Mutations in a minibinder against bacterial cytidine deaminase

A phenylalanine on a strand of bacterial cytidine deaminase offers its aromatic ring to the third helix of a 72-residue minibinder. Elsewhere in the site, a target arginine and lysine pair with binder aspartates. All structures and binding effects described here are computed, and none has been measured.

Target sequence: MGLKMAKPSLMTASPKKALSKELMKRVKSAVRFSYAPYSKILVSAGLYCASGKIYTGVNIENSSYSLTMCAERIALFKAVSEGEKKFRLLLLYSPQLNFIMPCGACLQVLSEFAPDIIIVLMNENDELKFYPIKTLLTKPFTLPYNDNHVV

Starting binder: DEERVRRARADLVSADDPFDAVARNHSAIGLVSEEDQQRIYAALLGVLSGEPGDTEAERIASFHRSIAEILQ

Each trial mutates the running best, initially the starting binder, and is compared with it.

Trial 1. Binder Phe19, in the second helix, rests against target Arg88 and Leu89. What does Phe19Gln do?

Result: Predicted binding is greatly reduced, and the binder cannot be placed reliably. A polar amide is probably a poor substitute for the ring's broad nonpolar face.

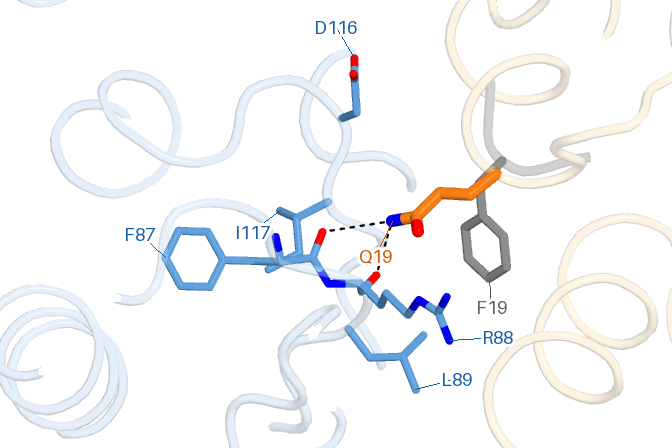
Phe19Gln, with the old side chain gray, the new one orange, and target residues including Arg88 and Leu89 blue. Only one of the repeated predictions is pictured each time, with dashes for its possible hydrogen bonds; the description keeps to bonds found in a majority of the models.

Trial 2. Binder Leu45, in the third helix, touches target Ser20 and Phe130. How does Leu45Ala fare?

Result: Predicted binding is greatly improved, making this the running best. The binder shifts, and Ala45 meets target Leu89 and Phe130. Binder Leu48 gains target Arg88, while binder Phe19 loses Leu89. The smaller side chain may let the helix settle more comfortably.

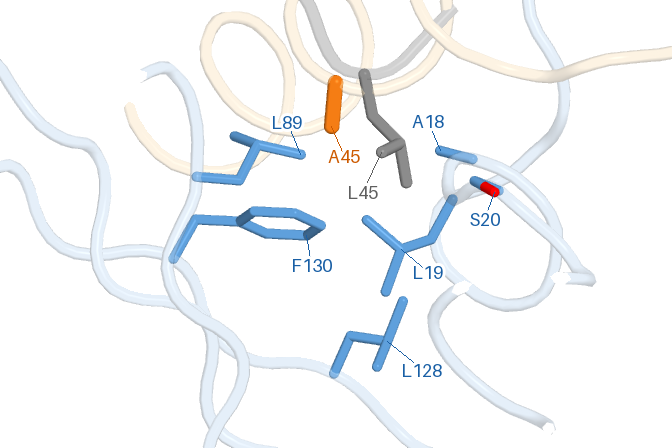
Leu45Ala among target residues including Ser20, Leu89 and Phe130.

Trial 3. Asp17, in a binder loop, forms a salt bridge with target Arg88. What follows from Asp17Gln?

Result: The mutation is predicted to be very harmful, leaving the bound arrangement uncertain. Glutamine can form hydrogen bonds but is neutral, which suggests that the negative charge matters.

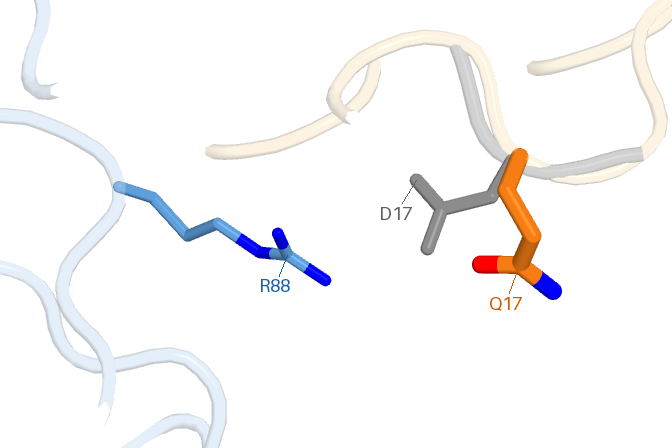
Asp17Gln beside target Arg88, with the variant overlaid on the earlier pose.

Trial 4. Binder loop residue Pro52 has no lasting target contact in the running best. What is the effect of Pro52Ala?

Result: Predicted binding is essentially unchanged, and Pro52 stays. Alanine finds no stable partner either, and proline's rigidity seems to matter little here.

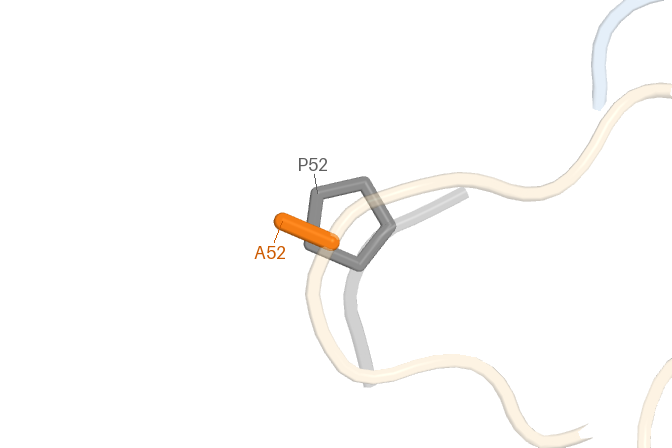
Pro52Ala, with no target residue near enough to show.

Trial 5. In the binder's third helix, Tyr41 lies against target Ile118, Phe130 and Pro132, and Gly46 shares a backbone hydrogen bond with target Ala18. How does Tyr41Met + Gly46Tyr compare?

Result: It is far inferior by the score. Tyr46 keeps the bond and leans on Ala18, but Met41 misses Ile118, and the shifted binder's Ala45 leaves target Leu89. Either the lost ring at 41 or the added bulk at 46 could be responsible.

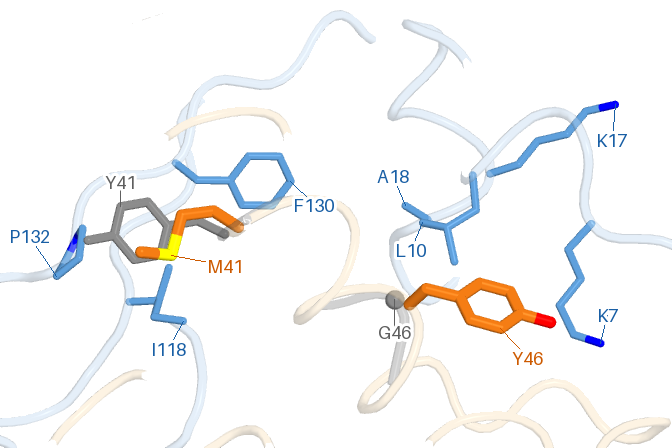
Tyr41Met + Gly46Tyr near target Ala18, Ile118, Phe130 and Pro132.

Trial 6. Binder Ala45 sits against target Leu89 and Phe130. What happens with Ala45Ile?

Result: Predicted binding is sharply reduced. Isoleucine keeps both partners and adds target Leu19, but the binder moves and its Leu48 loses target Arg88. Like the original leucine, it is probably too large for this spot.

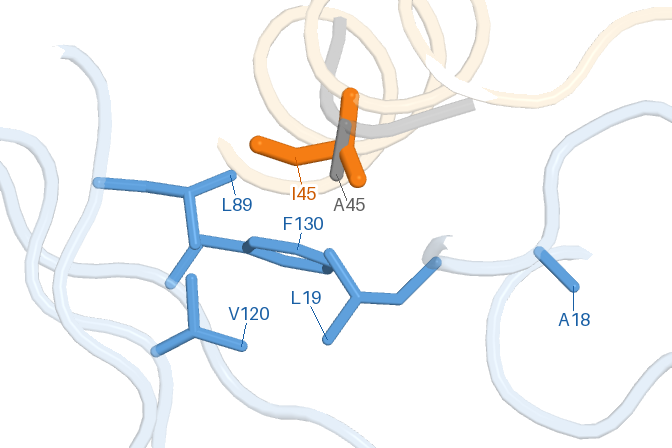
Ala45Ile with target residues including Leu19, Leu89 and Phe130.

Trial 7. Binder Ala23, in the second helix, touches target Asp116, while binder Ala45 meets target Leu89 and Phe130. What does Ala23Val + Ala45Val do?

Result: The pair is predicted to be very harmful. Both valines keep those partners, and Val45 adds target Leu19, but binder Asp17, Tyr41 and Leu48 shift away from target Arg88, Ile118 and Tyr48, respectively. Crowding at 45 would fit the earlier trials, although Val23 may contribute.

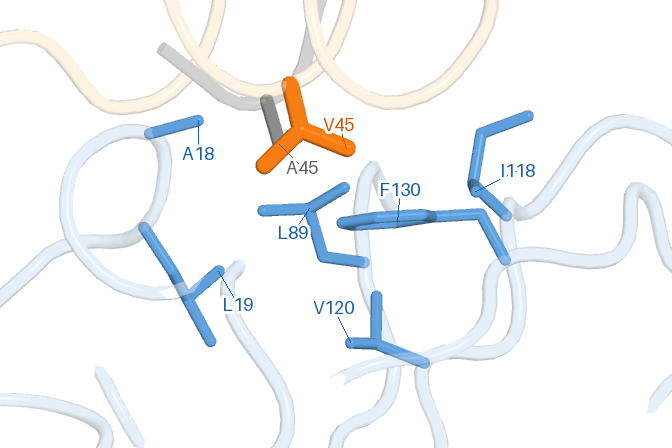
Ala45Val near target Leu19, Leu89, Ile118 and Phe130.

Trial 8. Binder loop residues Asp17 and Glu51 form salt bridges with target Arg88 and Lys21, respectively. How does Asp17Pro + Glu51Leu fare?

Result: Predicted binding is much reduced, and no dependable model of the complex emerges. Losing the charge at 17 may be enough, as trial 3 suggests, but the two effects are not separated.

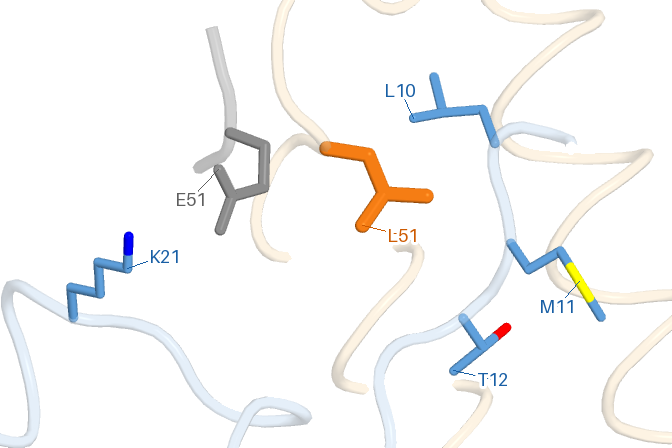
Glu51Leu near target Met11 and Lys21, with the variant overlaid on the earlier pose.

Trial 9. The ring of binder Phe19 lies against target Arg88. What comes of Phe19Leu?

Result: The variant is far inferior by the score. Leu19 only grazes target Asp116, and the displaced binder loses its Asp17 salt bridge, along with the contacts of its Ala23 and Tyr41 with target Asp116 and Ile118. Hydrophobicity alone seems insufficient, and a flat ring may be needed against the arginine.

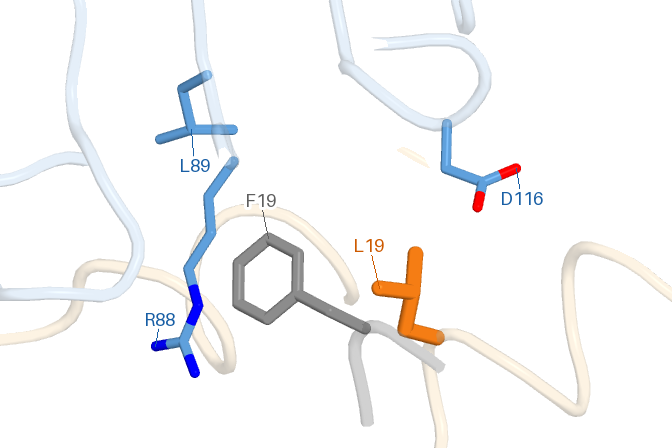
Phe19Leu with target Arg88, Leu89 and Asp116.

Trial 10. Binder Phe19 contacts target Arg88, whereas Ser62, in the binder's fourth helix, has no regular target partner. What does Phe19Gly + Ser62Leu do?

Result: Predicted binding is greatly reduced. Neither new residue holds a target contact, and the binder shifts, breaking its Asp17 salt bridge and parting its His26 from target Lys134. The missing ring is the likelier cause, given the single mutations at 19.

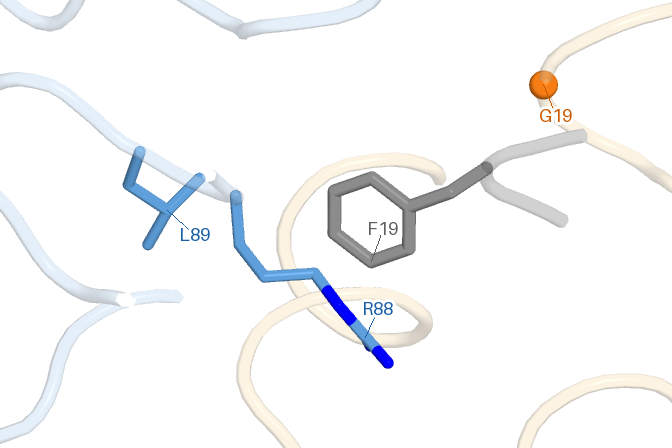
Phe19Gly with target Arg88 and Leu89.

Trial 11. Binder Glu51 pairs with target Lys21, while binder Arg65, in the fourth helix, makes no persistent target contact. What follows from the charge reversals Glu51Arg + Arg65Glu?

Result: They are predicted to be about harmless but are not carried forward. Neither new residue steadily engages the target, so the Lys21 salt bridge appears dispensable.

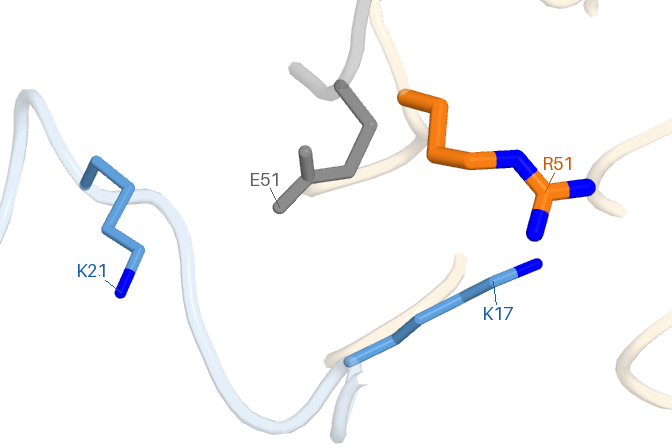
Glu51Arg with target Lys17 and Lys21.

Trial 12. Binder Asp36 belongs to the third helix and has no consistent target partner. How does Asp36Thr compare?

Result: Predicted binding is practically unchanged, and Asp36 stays. Threonine also remains outside the interface, which probably explains the tolerance.

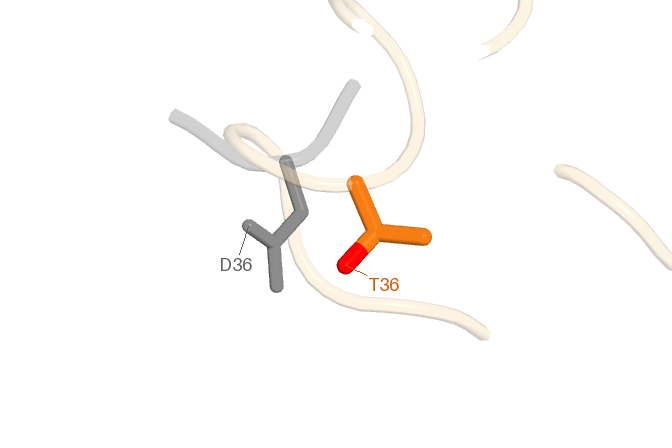
Asp36Thr, with no target residue within drawing range.

Trial 13. Binder Phe19 meets target Arg88, and binder Ala42, in the third helix, rests on target Phe130. What happens with Phe19Leu + Ala42Gly?

Result: Predicted binding is strongly reduced. Leu19 just brushes target Asp116, and Gly42 skims target Ala18 and Phe130. The binder shifts and loses the same contacts as with Phe19Leu alone, so any added cost of glycine is unclear.

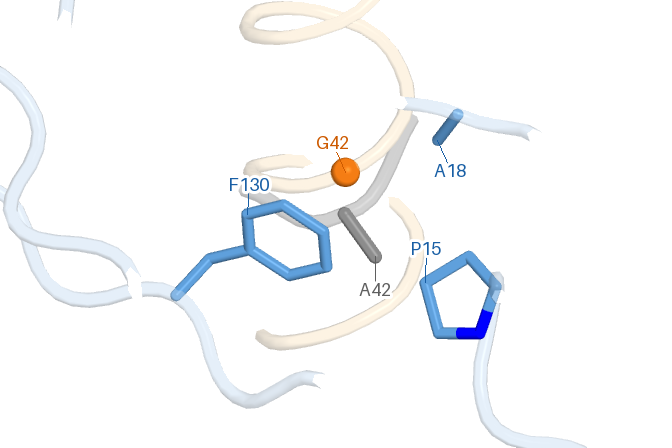
Ala42Gly with target Pro15, Ala18 and Phe130.

Trial 14. Binder Asp17 and Phe19 engage target Arg88 through charge and packing, respectively. What is the effect of Asp17Leu + Phe19Leu?

Result: The combination is far inferior by the score, and its position on the target is unresolved. It probably suffers from removing both the acid and the ring that suit the arginine.

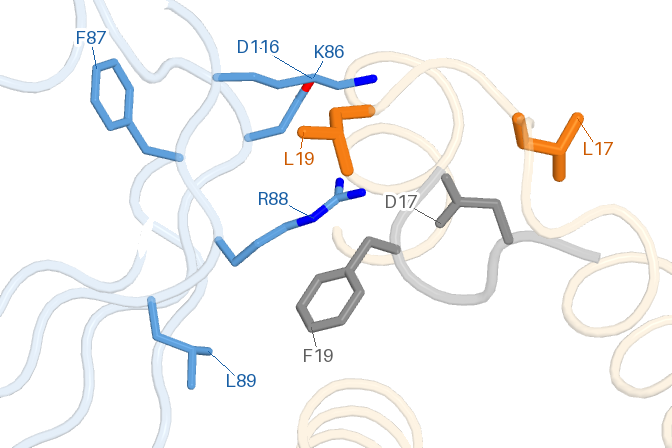
Asp17Leu + Phe19Leu near target Lys86, Arg88 and Asp116, with the variant overlaid on the earlier pose.

Trial 15. Binder His26, in the second helix, touches target Pro132 and Lys134, and binder Leu44, in the third, contacts target Ile118. How does His26Arg + Leu44Val fare?

Result: Predicted binding is improved, and both mutations join the running best. Arg26 keeps the histidine's partners, while Val44 hardly reaches Ile118. Binder Phe19 gains target Leu89 and Ile118, and binder Asp20 adds a salt bridge with target Arg88. The smaller valine may make room for the ring, but neither mutation can be credited alone.

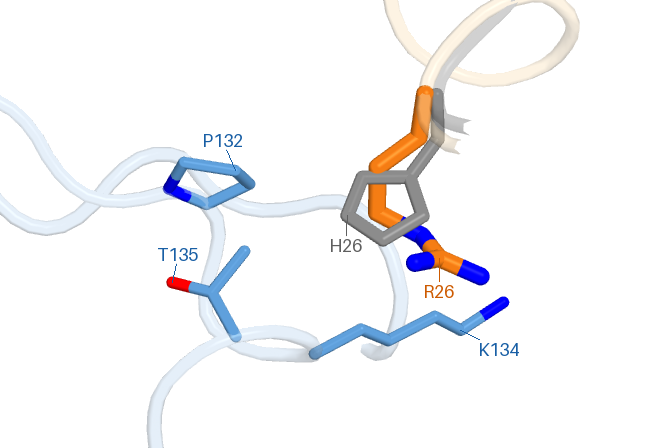
His26Arg with target Pro132, Lys134 and Thr135.

Trial 16. Binder Phe19 now contacts target Arg88, Leu89 and Ile118, and binder Ser49, in the third helix, hydrogen-bonds to the backbone of target Lys17. What does Phe19Gln + Ser49Glu do?

Result: The pair is predicted to be very harmful. Gln19 hydrogen-bonds to the backbone of target Asp116, and Glu49 to target Ser20, but the repositioned binder loses the salt bridges of its Asp17 and Asp20. The new bonds apparently cannot make up for losing these and the ring.

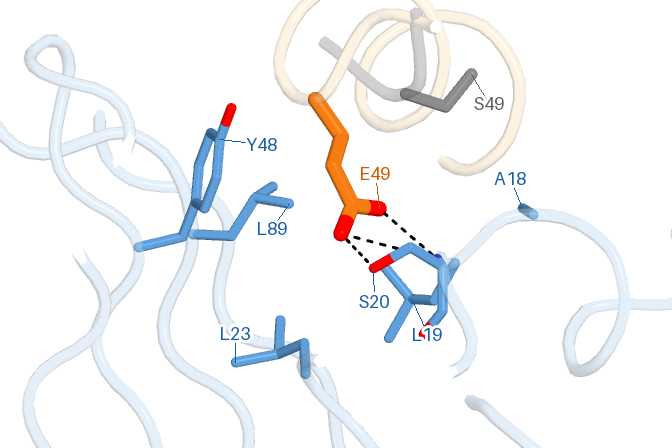
Ser49Glu near target Leu19, Ser20, Tyr48 and Leu89, with the old binder overlaid on the new pose.

Trial 17. In the binder's third helix, Gln38 touches target Lys129 and Phe130 and hydrogen-bonds to the latter's backbone, while Ala42 also rests on Phe130. What comes of Gln38Val + Ala42Tyr?

Result: Predicted binding is greatly reduced. Val38 only brushes target Lys4, and Tyr42 spreads over target Leu10, Ala18, Leu128 and Phe130. The binder shifts, its Ala45 and Leu48 losing target Leu89 and Arg88, respectively. The lost hydrogen bond, the bulky tyrosine or both may be responsible.

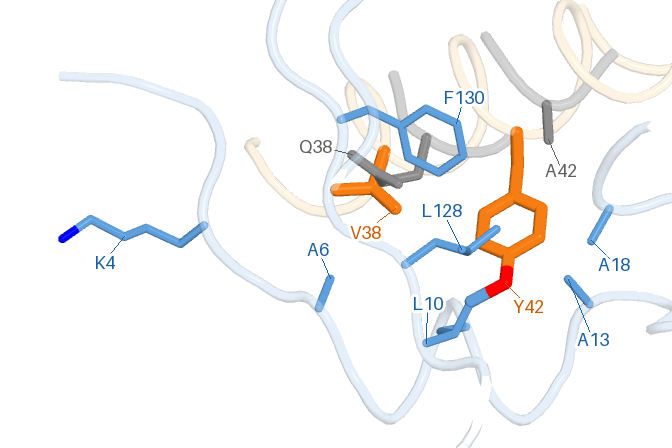
Gln38Val + Ala42Tyr near target Lys4, Leu10, Ala18, Leu128 and Phe130.

The best design overall carries Leu45Ala + His26Arg + Leu44Val. It is far superior to the start by the score, and its interface is predicted with confidence.

Final binder: DEERVRRARADLVSADDPFDAVARNRSAIGLVSEEDQQRIYAAVAGVLSGEPGDTEAERIASFHRSIAEILQ

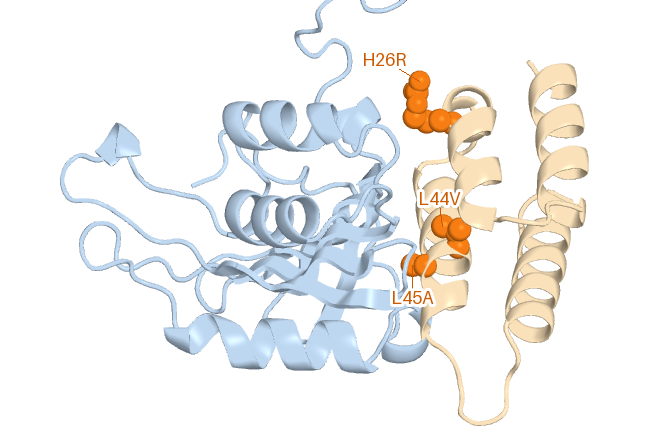
The final complex, with the target pale blue, the binder pale orange, and side chains that differ from the start as orange spheres.

Around target Arg88, the predictions favor an acidic side chain at binder position 17 and an aromatic ring at 19, accompanied by binder Asp20, which bridges target Lys86 and Arg88. Against target Leu89 and Phe130, they favor a small alanine at binder position 45. The best design also keeps binder Gln38 for its hydrogen bond, Tyr41 and Leu48 for nonpolar packing, and the small Ala42 and Gly46, although none was tested alone. Binder Arg26 and Val44 are favored as a pair, while positions 36, 51, 52 and 65 tolerate at least some change.

The predictions argue against neutralizing binder Asp17, replacing the Phe19 ring with a polar or aliphatic group, or enlarging Ala45. On this target, extra contacts at one position seem to be a poor trade when they shift the binder away from Arg88.